Our target was a carrier domain-containing protein from Burkholderiales, or possibly just one domain of it. The site was a largely hydrophobic helical surface, bordered by loops bearing charged side chains, and the binder was a nanobody of 124 residues.

This was the target sequence: MTTVHTQGIEQLRHWLESRNKEGVEITDDLDLIEARLVDSLSFVEFIYIISEASGQEVDPENLDLEKLKTLRAIAQTYF

And this was the starting nanobody: QVQLVESGGGLVQAGGSLRLSCAASERISSINPMGWFRQAPGKEREFVAAINEVIADGDYADSVKGRFTISRDNNKNTISLQMNSLKPEDTAVYYCAAPKGLSYDIATGEGLHWGQGTQVTVSS

Nothing here was measured: every structure was computed, and every change in binding was a model's estimate. Residues were numbered sequentially along each chain, without an antibody scheme.

At the outset, the binder's Ile31, Val54 and Ile55 gathered around target Phe43, while its Phe47, Ala50 and Ile106 lay against target Leu41. Each step altered the best design so far, the reference, and was compared with it.

The first step combined p.Ile55Phe, p.Gly58Arg, p.Asp59Trp and p.Leu102Pro. Binder Ile55 had rested on target Asp39 and Phe43, while Gly58 and Leu102 grazed target Arg36 and Val44, respectively. Binder Asp59 had formed a salt bridge with target Arg36 and hydrogen bonds to target Ser40 and Leu41. Predicted affinity came out far lower. The variant could not be placed reliably, so no single substitution could be blamed, although tryptophan lacked the carboxylate behind those polar contacts.

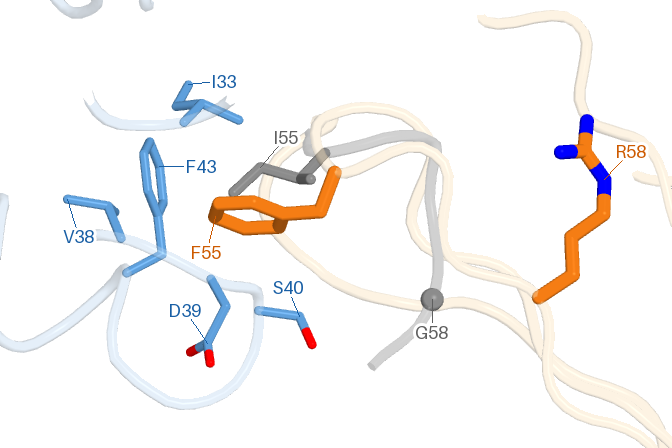
Binder p.Ile55Phe and p.Gly58Arg near target Ile33, Asp39 and Phe43, with old side chains gray, new ones orange and target residues blue. Dashes in these pictures mark polar contacts in a single prediction; a bond that most other predictions lack is treated as absent in the text.

Next came p.Asp59Ser alone, in CDR2. Besides pairing with target Arg36, the aspartate had hydrogen-bonded to the target's Ser40 side chain and the backbone of Ser40 and Leu41. Serine gave lower predicted affinity, with no dependable binding geometry. A carboxylate probably suited those backbone NH groups better than a short, neutral hydroxyl did, despite the like charge of target Asp39 nearby.

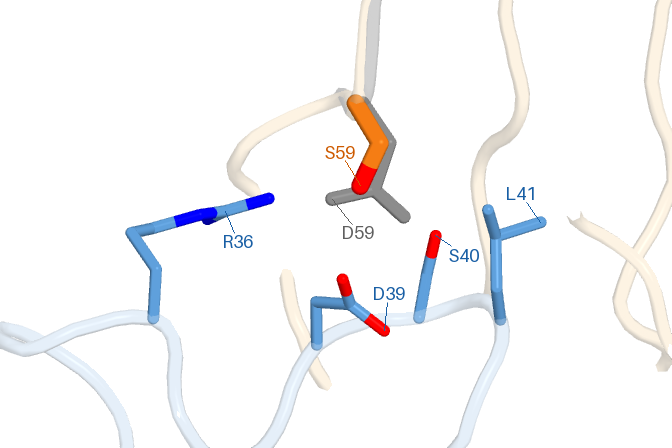
Binder p.Asp59Ser, overlaid on the earlier pose, beside target Arg36, Asp39, Ser40 and Leu41.

Step three paired p.Ser30Arg in CDR1 with p.Leu102Arg in CDR3. The serine had only brushed target Pro60, and the leucine target Val44. Predicted affinity was higher, and this variant became the reference. Binder Arg30 now lay against target Pro60 and Glu61 and hydrogen-bonded to the Pro60 backbone, while Arg102 still made little contact. The longer reach at position 30 was a plausible cause, but neither substitution was tested alone.

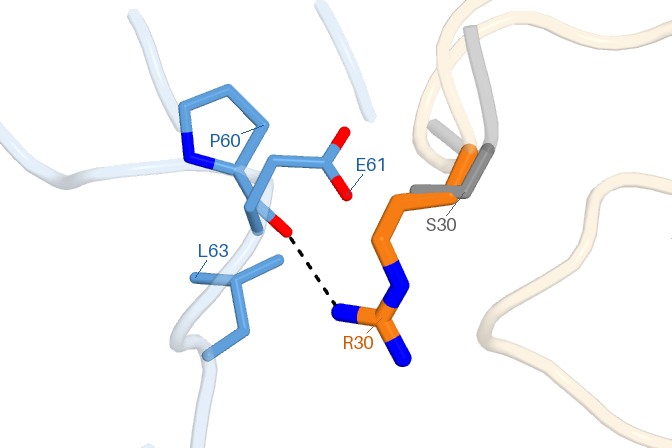
Binder p.Ser30Arg beside target Pro60, Glu61 and Leu63.

With p.Tyr104Phe, a CDR3 ring that had skimmed target Leu41 and Val44 gave up its hydroxyl. Predicted affinity stayed about level, and the tyrosine was retained. The phenylalanine grazed only Leu41. Elsewhere, binder Asp57 gained a backbone hydrogen bond to target Ser40, as Asp59 lost its bond to that side chain. The tyrosine hydroxyl seemed dispensable in this setting.

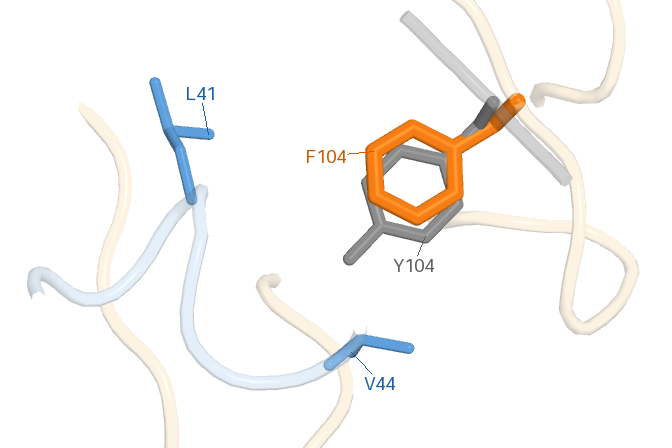
Binder p.Tyr104Phe beside target Leu41 and Val44.

Step five brought p.Arg30Gln and p.Pro33Tyr. The arginine had engaged target Pro60 and Glu61, and the proline had scarcely reached target Ser40. Together they lowered predicted affinity. Glutamine preserved the arginine's contacts, and tyrosine settled against target Ser40 and Leu41, so the contacts did not explain the decline.

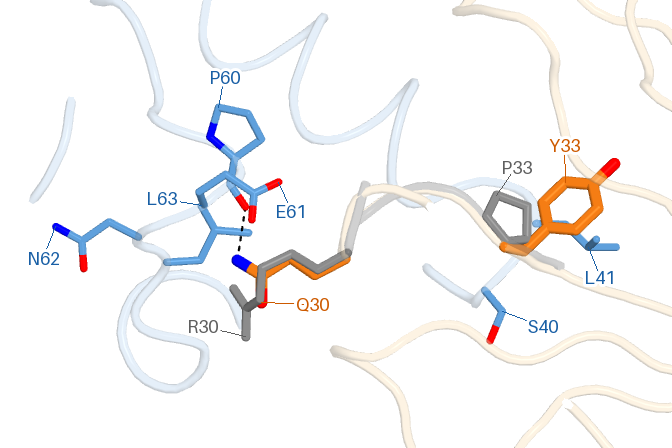
Binder p.Arg30Gln and p.Pro33Tyr with target Ser40, Leu41, Pro60 and Glu61.

Then p.Ile51Lys replaced a CDR2 residue in only marginal contact with target Ser40. The result was higher predicted affinity, and the lysine was carried forward. It, too, hardly met the target. Binder Asn52 gained a backbone hydrogen bond to target Ser40, while binder Asp59 lost its bond to that side chain and Ile55 left target Asp39. The loop may have shifted, but the contacts offered no clear explanation.

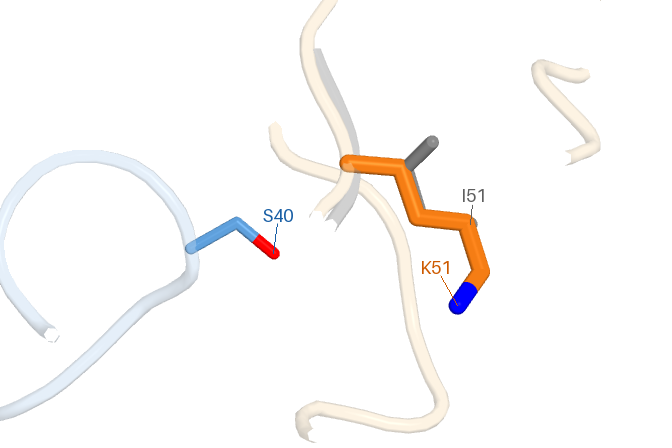
Binder p.Ile51Lys near target Ser40.

Step seven joined p.Gly58Arg to p.Asp59Glu. The glycine had lightly touched target Arg36, while the aspartate held both Arg36 and the target backbone at Ser40 and Leu41. Predicted affinity fell far below the reference, and no trustworthy pose emerged. Glutamate kept the charge but may have been too long, or the new arginine may have repelled target Arg36.

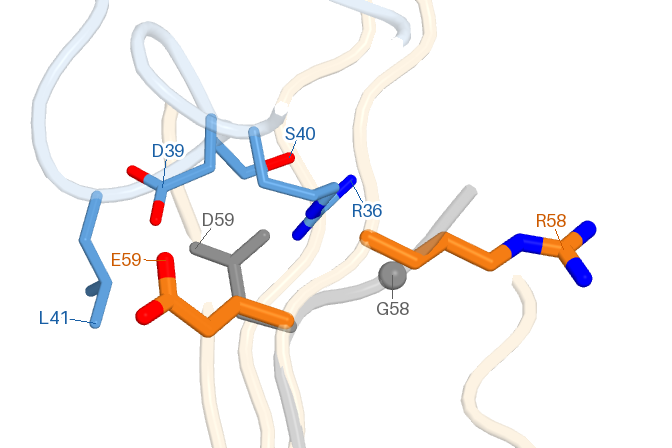
Binder p.Asp59Glu and p.Gly58Arg, overlaid on the earlier pose, with target Arg36, Asp39, Ser40 and Leu41.

The following pair was p.Arg27Lys and p.Asn52Phe. Binder Arg27 had made a salt bridge with target Glu61, and Asn52 had bonded to target Ser40 through both backbone and side chain. Much lower predicted affinity followed, and the binder's placement was uncertain. A bulky ring might have crowded Ser40, though the shorter reach of lysine could also have mattered.

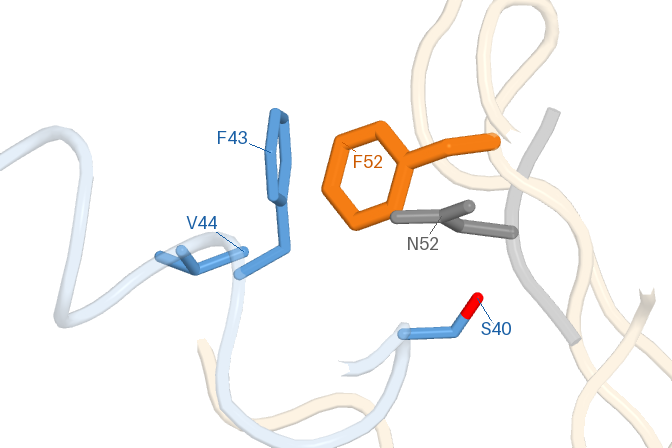
Binder p.Asn52Phe near target Ser40, Phe43 and Val44.

In step nine, p.Asn52Ala accompanied p.Asp57Phe. The asparagine had been hydrogen-bonded to target Ser40, and the aspartate had just reached target Arg36 and Ser40. Predicted affinity was essentially unchanged, so the reference stood. Alanine kept the backbone bond to Ser40, while phenylalanine covered target Ile33, Arg36 and Asp39 and made its own backbone bond to Ser40. Losses may have offset these gains: binder Asp59 lost its salt bridge, Pro33 left target Leu41, and Val54 left target Leu65.

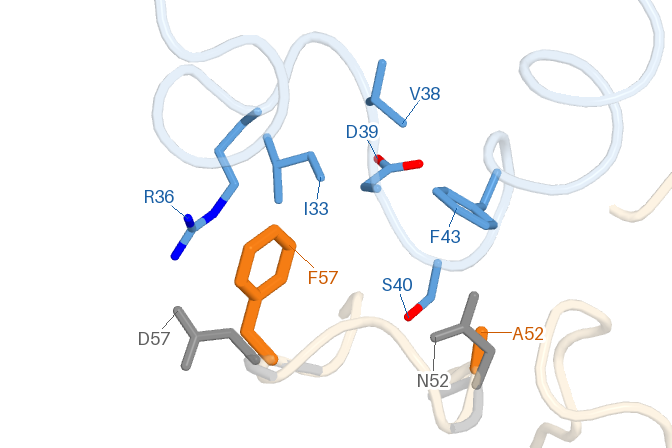
Binder p.Asp57Phe and p.Asn52Ala with target Ile33, Arg36, Asp39 and Ser40.

Step ten tried p.Asn32Pro with p.Arg102Gln. The asparagine had grazed target Val44, and in this reference the arginine leaned on target Tyr48. This time predicted affinity dropped steeply. Proline remained peripheral, glutamine found no lasting contact, and binder Tyr104 lost a hydrogen bond to the target's Leu41 backbone. Removing arginine from the aromatic ring may have been costly, as may constraining CDR1 with proline.

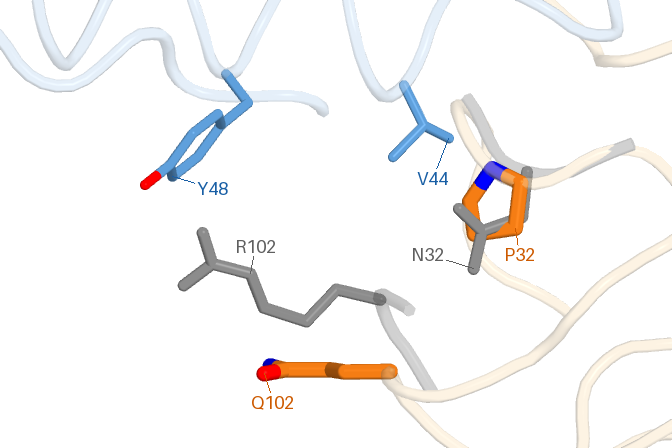
Binder p.Arg102Gln and p.Asn32Pro near target Val44 and Tyr48.

Four substitutions then arrived together: p.Asn52Ser, p.Val54Ser, p.Tyr104Ile and p.Ile106Leu. Binder Asn52 had bonded to target Ser40, Val54 had nestled against target Phe43 and Leu65, and Tyr104 and Ile106 had both engaged target Leu41. The variant had far lower predicted affinity and no reliable pose. Putting a polar serine against Phe43 and Leu65 was one possible cause among several.

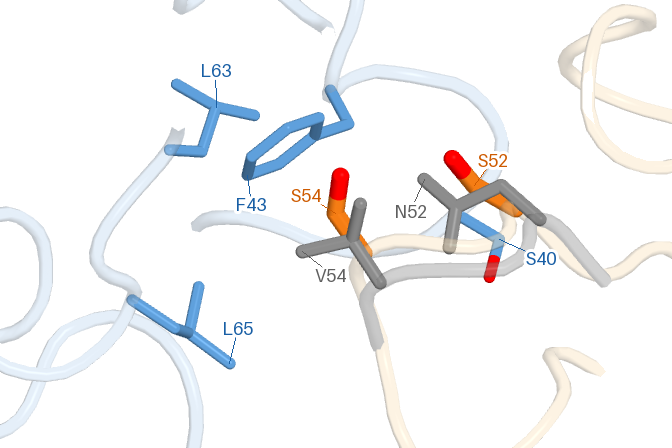
Binder p.Val54Ser and p.Asn52Ser, overlaid on the earlier pose, with target Ser40, Phe43, Leu63 and Leu65.

Step twelve changed neighbors, with p.Val54Asn and p.Ile55Leu. Both old residues had touched target Phe43, the valine also meeting target Leu65 and the isoleucine target Ile33. Predicted affinity was again much lower, and the complex could not be modelled with confidence. This greasy surface probably offered an amide little in return for shedding water, though leucine's different branching might have contributed.

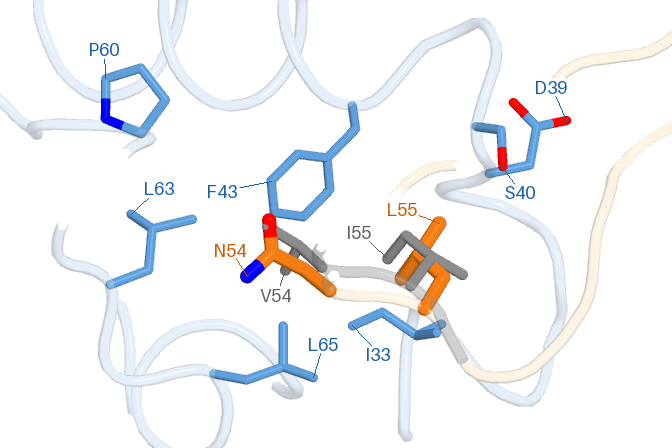
Binder p.Ile55Leu and p.Val54Asn with target Ile33, Phe43 and Leu65.

Step thirteen combined p.Asn52Ala, p.Val54Ile, p.Asp57Phe and p.Pro99Ala. The asparagine had bonded to target Ser40, the valine had met target Phe43 and Leu65, the aspartate had brushed target Arg36 and Ser40, and the proline had no consistent partner. Predicted affinity rose, and all four entered the reference.

Binder Ile54 now reached target Leu63 as well, Phe57 lay on target Ile33 and Arg36, and Ala52 kept its backbone bond, while Ala99 made no stable contact. Binder Arg30 added a bond to the target's Leu63 backbone, and Tyr104 traded its Leu41 bond for contact with target Val44. Binder Asp59 lost its salt bridge, and Pro33 left target Leu41. Since the substitutions at 52 and 57 had been neutral together, the gain apparently required Ile54, Ala99 or both. Fuller hydrophobic packing by isoleucine was the more visible candidate.

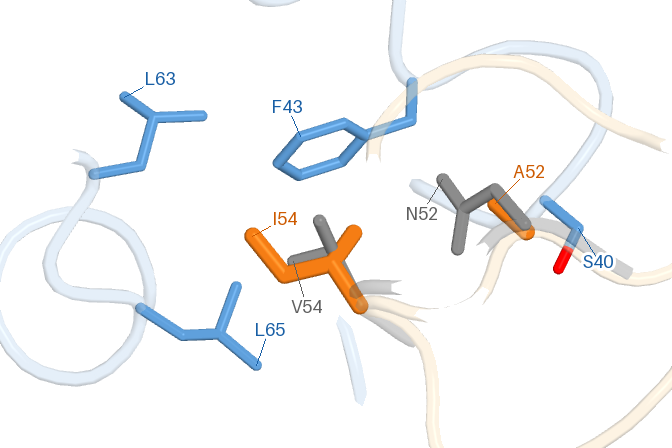
Binder p.Val54Ile and p.Asn52Ala with target Ser40, Phe43, Leu63 and Leu65.

Next were p.Ile31Tyr and p.Ala52Gly. The isoleucine had sat among target Phe43, Val44 and Pro60, and the alanine against target Ser40. Predicted affinity ended up far lower. Yet tyrosine kept those contacts, extended to target Ile47, Val58 and Leu63, and bonded to the Val58 backbone. Glycine retained the backbone bond to Ser40 but lost the packing, and binder Arg30 lost its bond to target Leu63. The ring may have strained the fit, or glycine may have loosened CDR2.

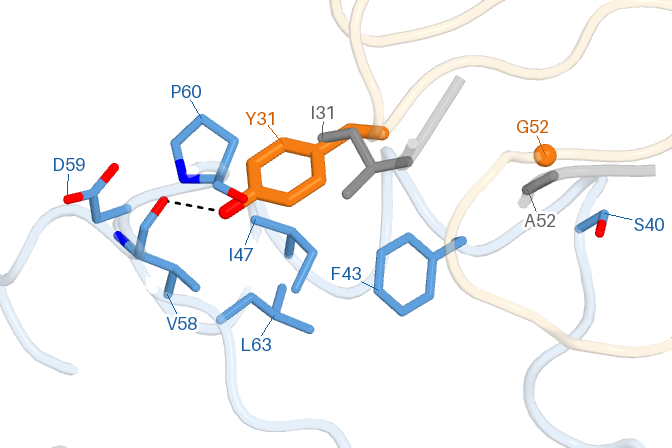
Binder p.Ile31Tyr and p.Ala52Gly with target Ser40, Phe43, Ile47, Val58 and Pro60.

Step fifteen comprised p.Arg27Lys, p.Ile31Tyr, p.Ile54Asp and p.Asp59Ile. On the target, the arginine had paired with Glu61, the isoleucines had flanked Phe43, and the aspartate had held the Ser40 and Leu41 backbone. The drop in predicted affinity was large. Tyrosine again spread widely and binder Arg102 gained a salt bridge to target Glu45, but Lys27 had no lasting partner, Asp54 touched only target Leu63, and Ile59 made no hydrogen bonds. Binder Phe47 and Ala50 also left target Leu41. Swapping polar and hydrophobic character at 54 and 59 probably mismatched both surfaces.

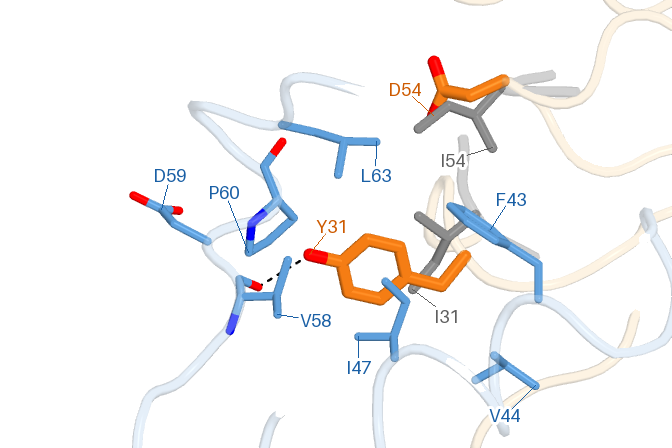
Binder p.Ile31Tyr and p.Ile54Asp with target Phe43, Val44, Val58 and Leu63.

On its own, p.Ile54Phe replaced the side chain spanning target Phe43, Leu63 and Leu65. It left predicted affinity lower. The ring kept Phe43 and Leu63 but missed Leu65, and binder Arg30 lost its bond to target Leu63. Hydrophobicity alone seemed insufficient here, with a flat ring fitting less well than a compact, branched chain.

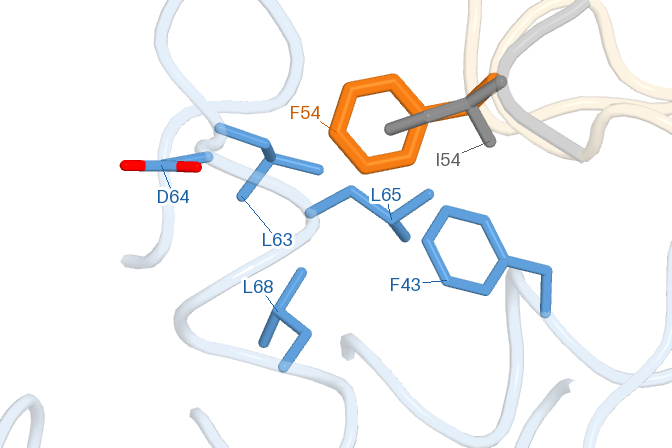
Binder p.Ile54Phe with target Phe43, Leu63 and Leu65.

Step seventeen coupled p.Pro33Leu with p.Ile54Met. The proline had grazed target Ser40, and the isoleucine had occupied that same hydrophobic patch. Predicted affinity went down. Methionine kept the isoleucine's partners, and leucine met target Leu41 as binder Ala50 lost it. Methionine's flexibility or the loss of proline's rigidity could have been responsible, but the contacts did not settle it.

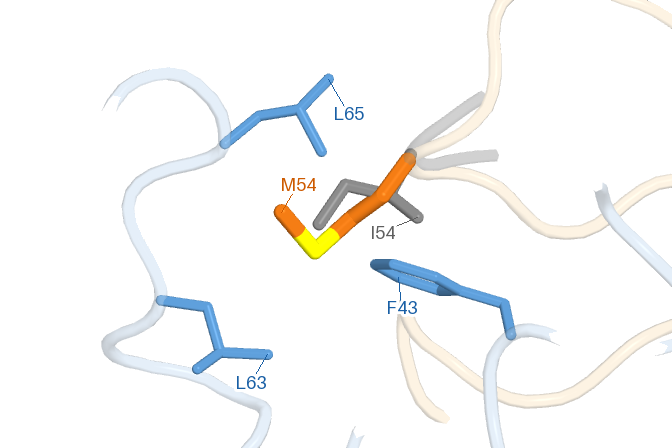
Binder p.Ile54Met with target Phe43, Leu63 and Leu65.

Then came p.Arg30His, where arginine had hydrogen-bonded to the target backbone at Pro60 and Leu63. Predicted affinity hardly moved, and arginine stayed in the reference. Histidine kept only the Pro60 bond, suggesting that neither the Leu63 bond nor a full positive charge was essential.

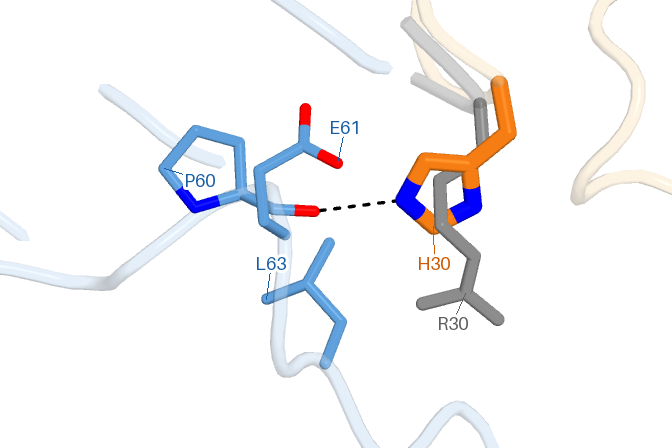
Binder p.Arg30His beside target Pro60, Glu61 and Leu63.

Step nineteen introduced p.Arg30Trp, p.Ile31Phe, p.Gly101Trp and p.Ile106Phe. Binder Arg30 had bonded to target Pro60 and Leu63, Ile31 had met target Phe43, Val44 and Pro60, Gly101 had skimmed Val44, and Ile106 had rested on target Leu41. These aromatics yielded lower predicted affinity. Binder Trp30 kept only the Pro60 bond, Phe31 lost Val44, Trp101 covered target Val44, Ile47 and Pro60, and Phe106 stayed on Leu41. The added bulk may have displaced better-fitting contacts.

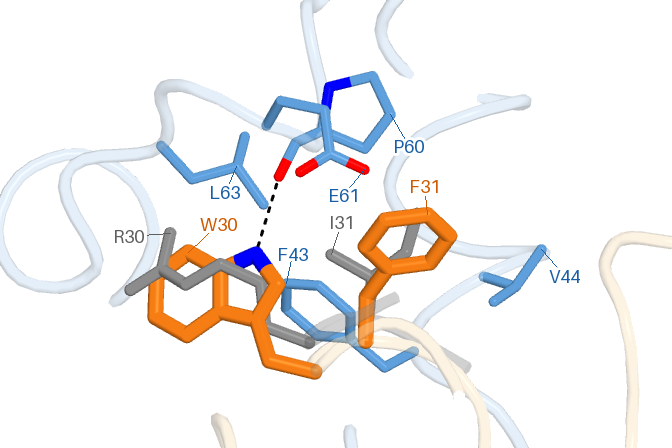
Binder p.Ile31Phe and p.Arg30Trp with target Phe43, Val44, Pro60 and Leu63.

The best design overall was therefore that of step thirteen, carrying p.Ser30Arg, p.Ile51Lys, p.Asn52Ala, p.Val54Ile, p.Asp57Phe, p.Pro99Ala and p.Leu102Arg. Its predicted affinity was far higher than at the start, and its interface was modelled with confidence.

This was its sequence: QVQLVESGGGLVQAGGSLRLSCAASERISRINPMGWFRQAPGKEREFVAAKAEIIAFGDYADSVKGRFTISRDNNKNTISLQMNSLKPEDTAVYYCAAAKGRSYDIATGEGLHWGQGTQVTVSS

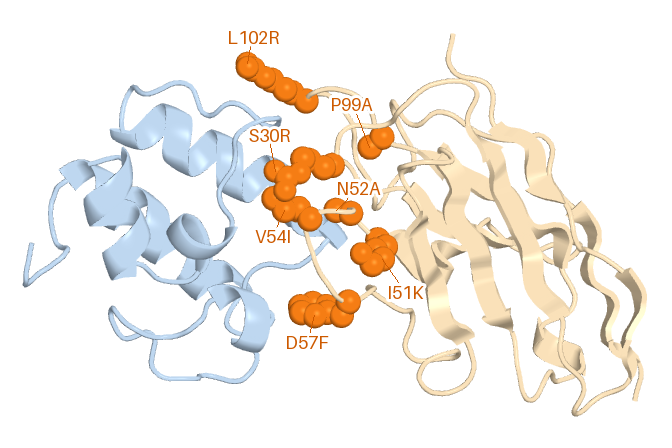
The whole final complex, with the target pale blue, the binder pale orange and side chains differing from the start as orange spheres.

So what did this target want? The predictions favored a hydrophobic center built from branched aliphatic side chains. Binder Ile31, Ile54 and Ile55 surrounded target Phe43, with Ile54 extending to target Leu63 and Leu65, while binder Phe47, Ala50 and Ile106 enclosed target Leu41. Beside that center, they favored aspartate at binder position 59, apparently more for its bonds to the target's Ser40 and Leu41 backbone than for its salt bridge, which the best design lacked. Alanine or asparagine served at binder position 52, against target Ser40.

Around the rim, the favored design set Arg27 against target Glu61, Phe57 on target Ile33 and Arg36, Arg102 on target Tyr48 and Tyr104 on target Val44. Arginine or histidine at binder position 30 could reach the target's Pro60 backbone, and binder Lys51 seemed to help indirectly.

The predictions argued against replacing binder Asp59 or putting phenylalanine at 54. Less directly, from combined substitutions, they discouraged polar residues at 54, aromatics at 31 or 52, larger residues at 33 and arginine at 58. Touching more of the target was not enough to raise predicted affinity.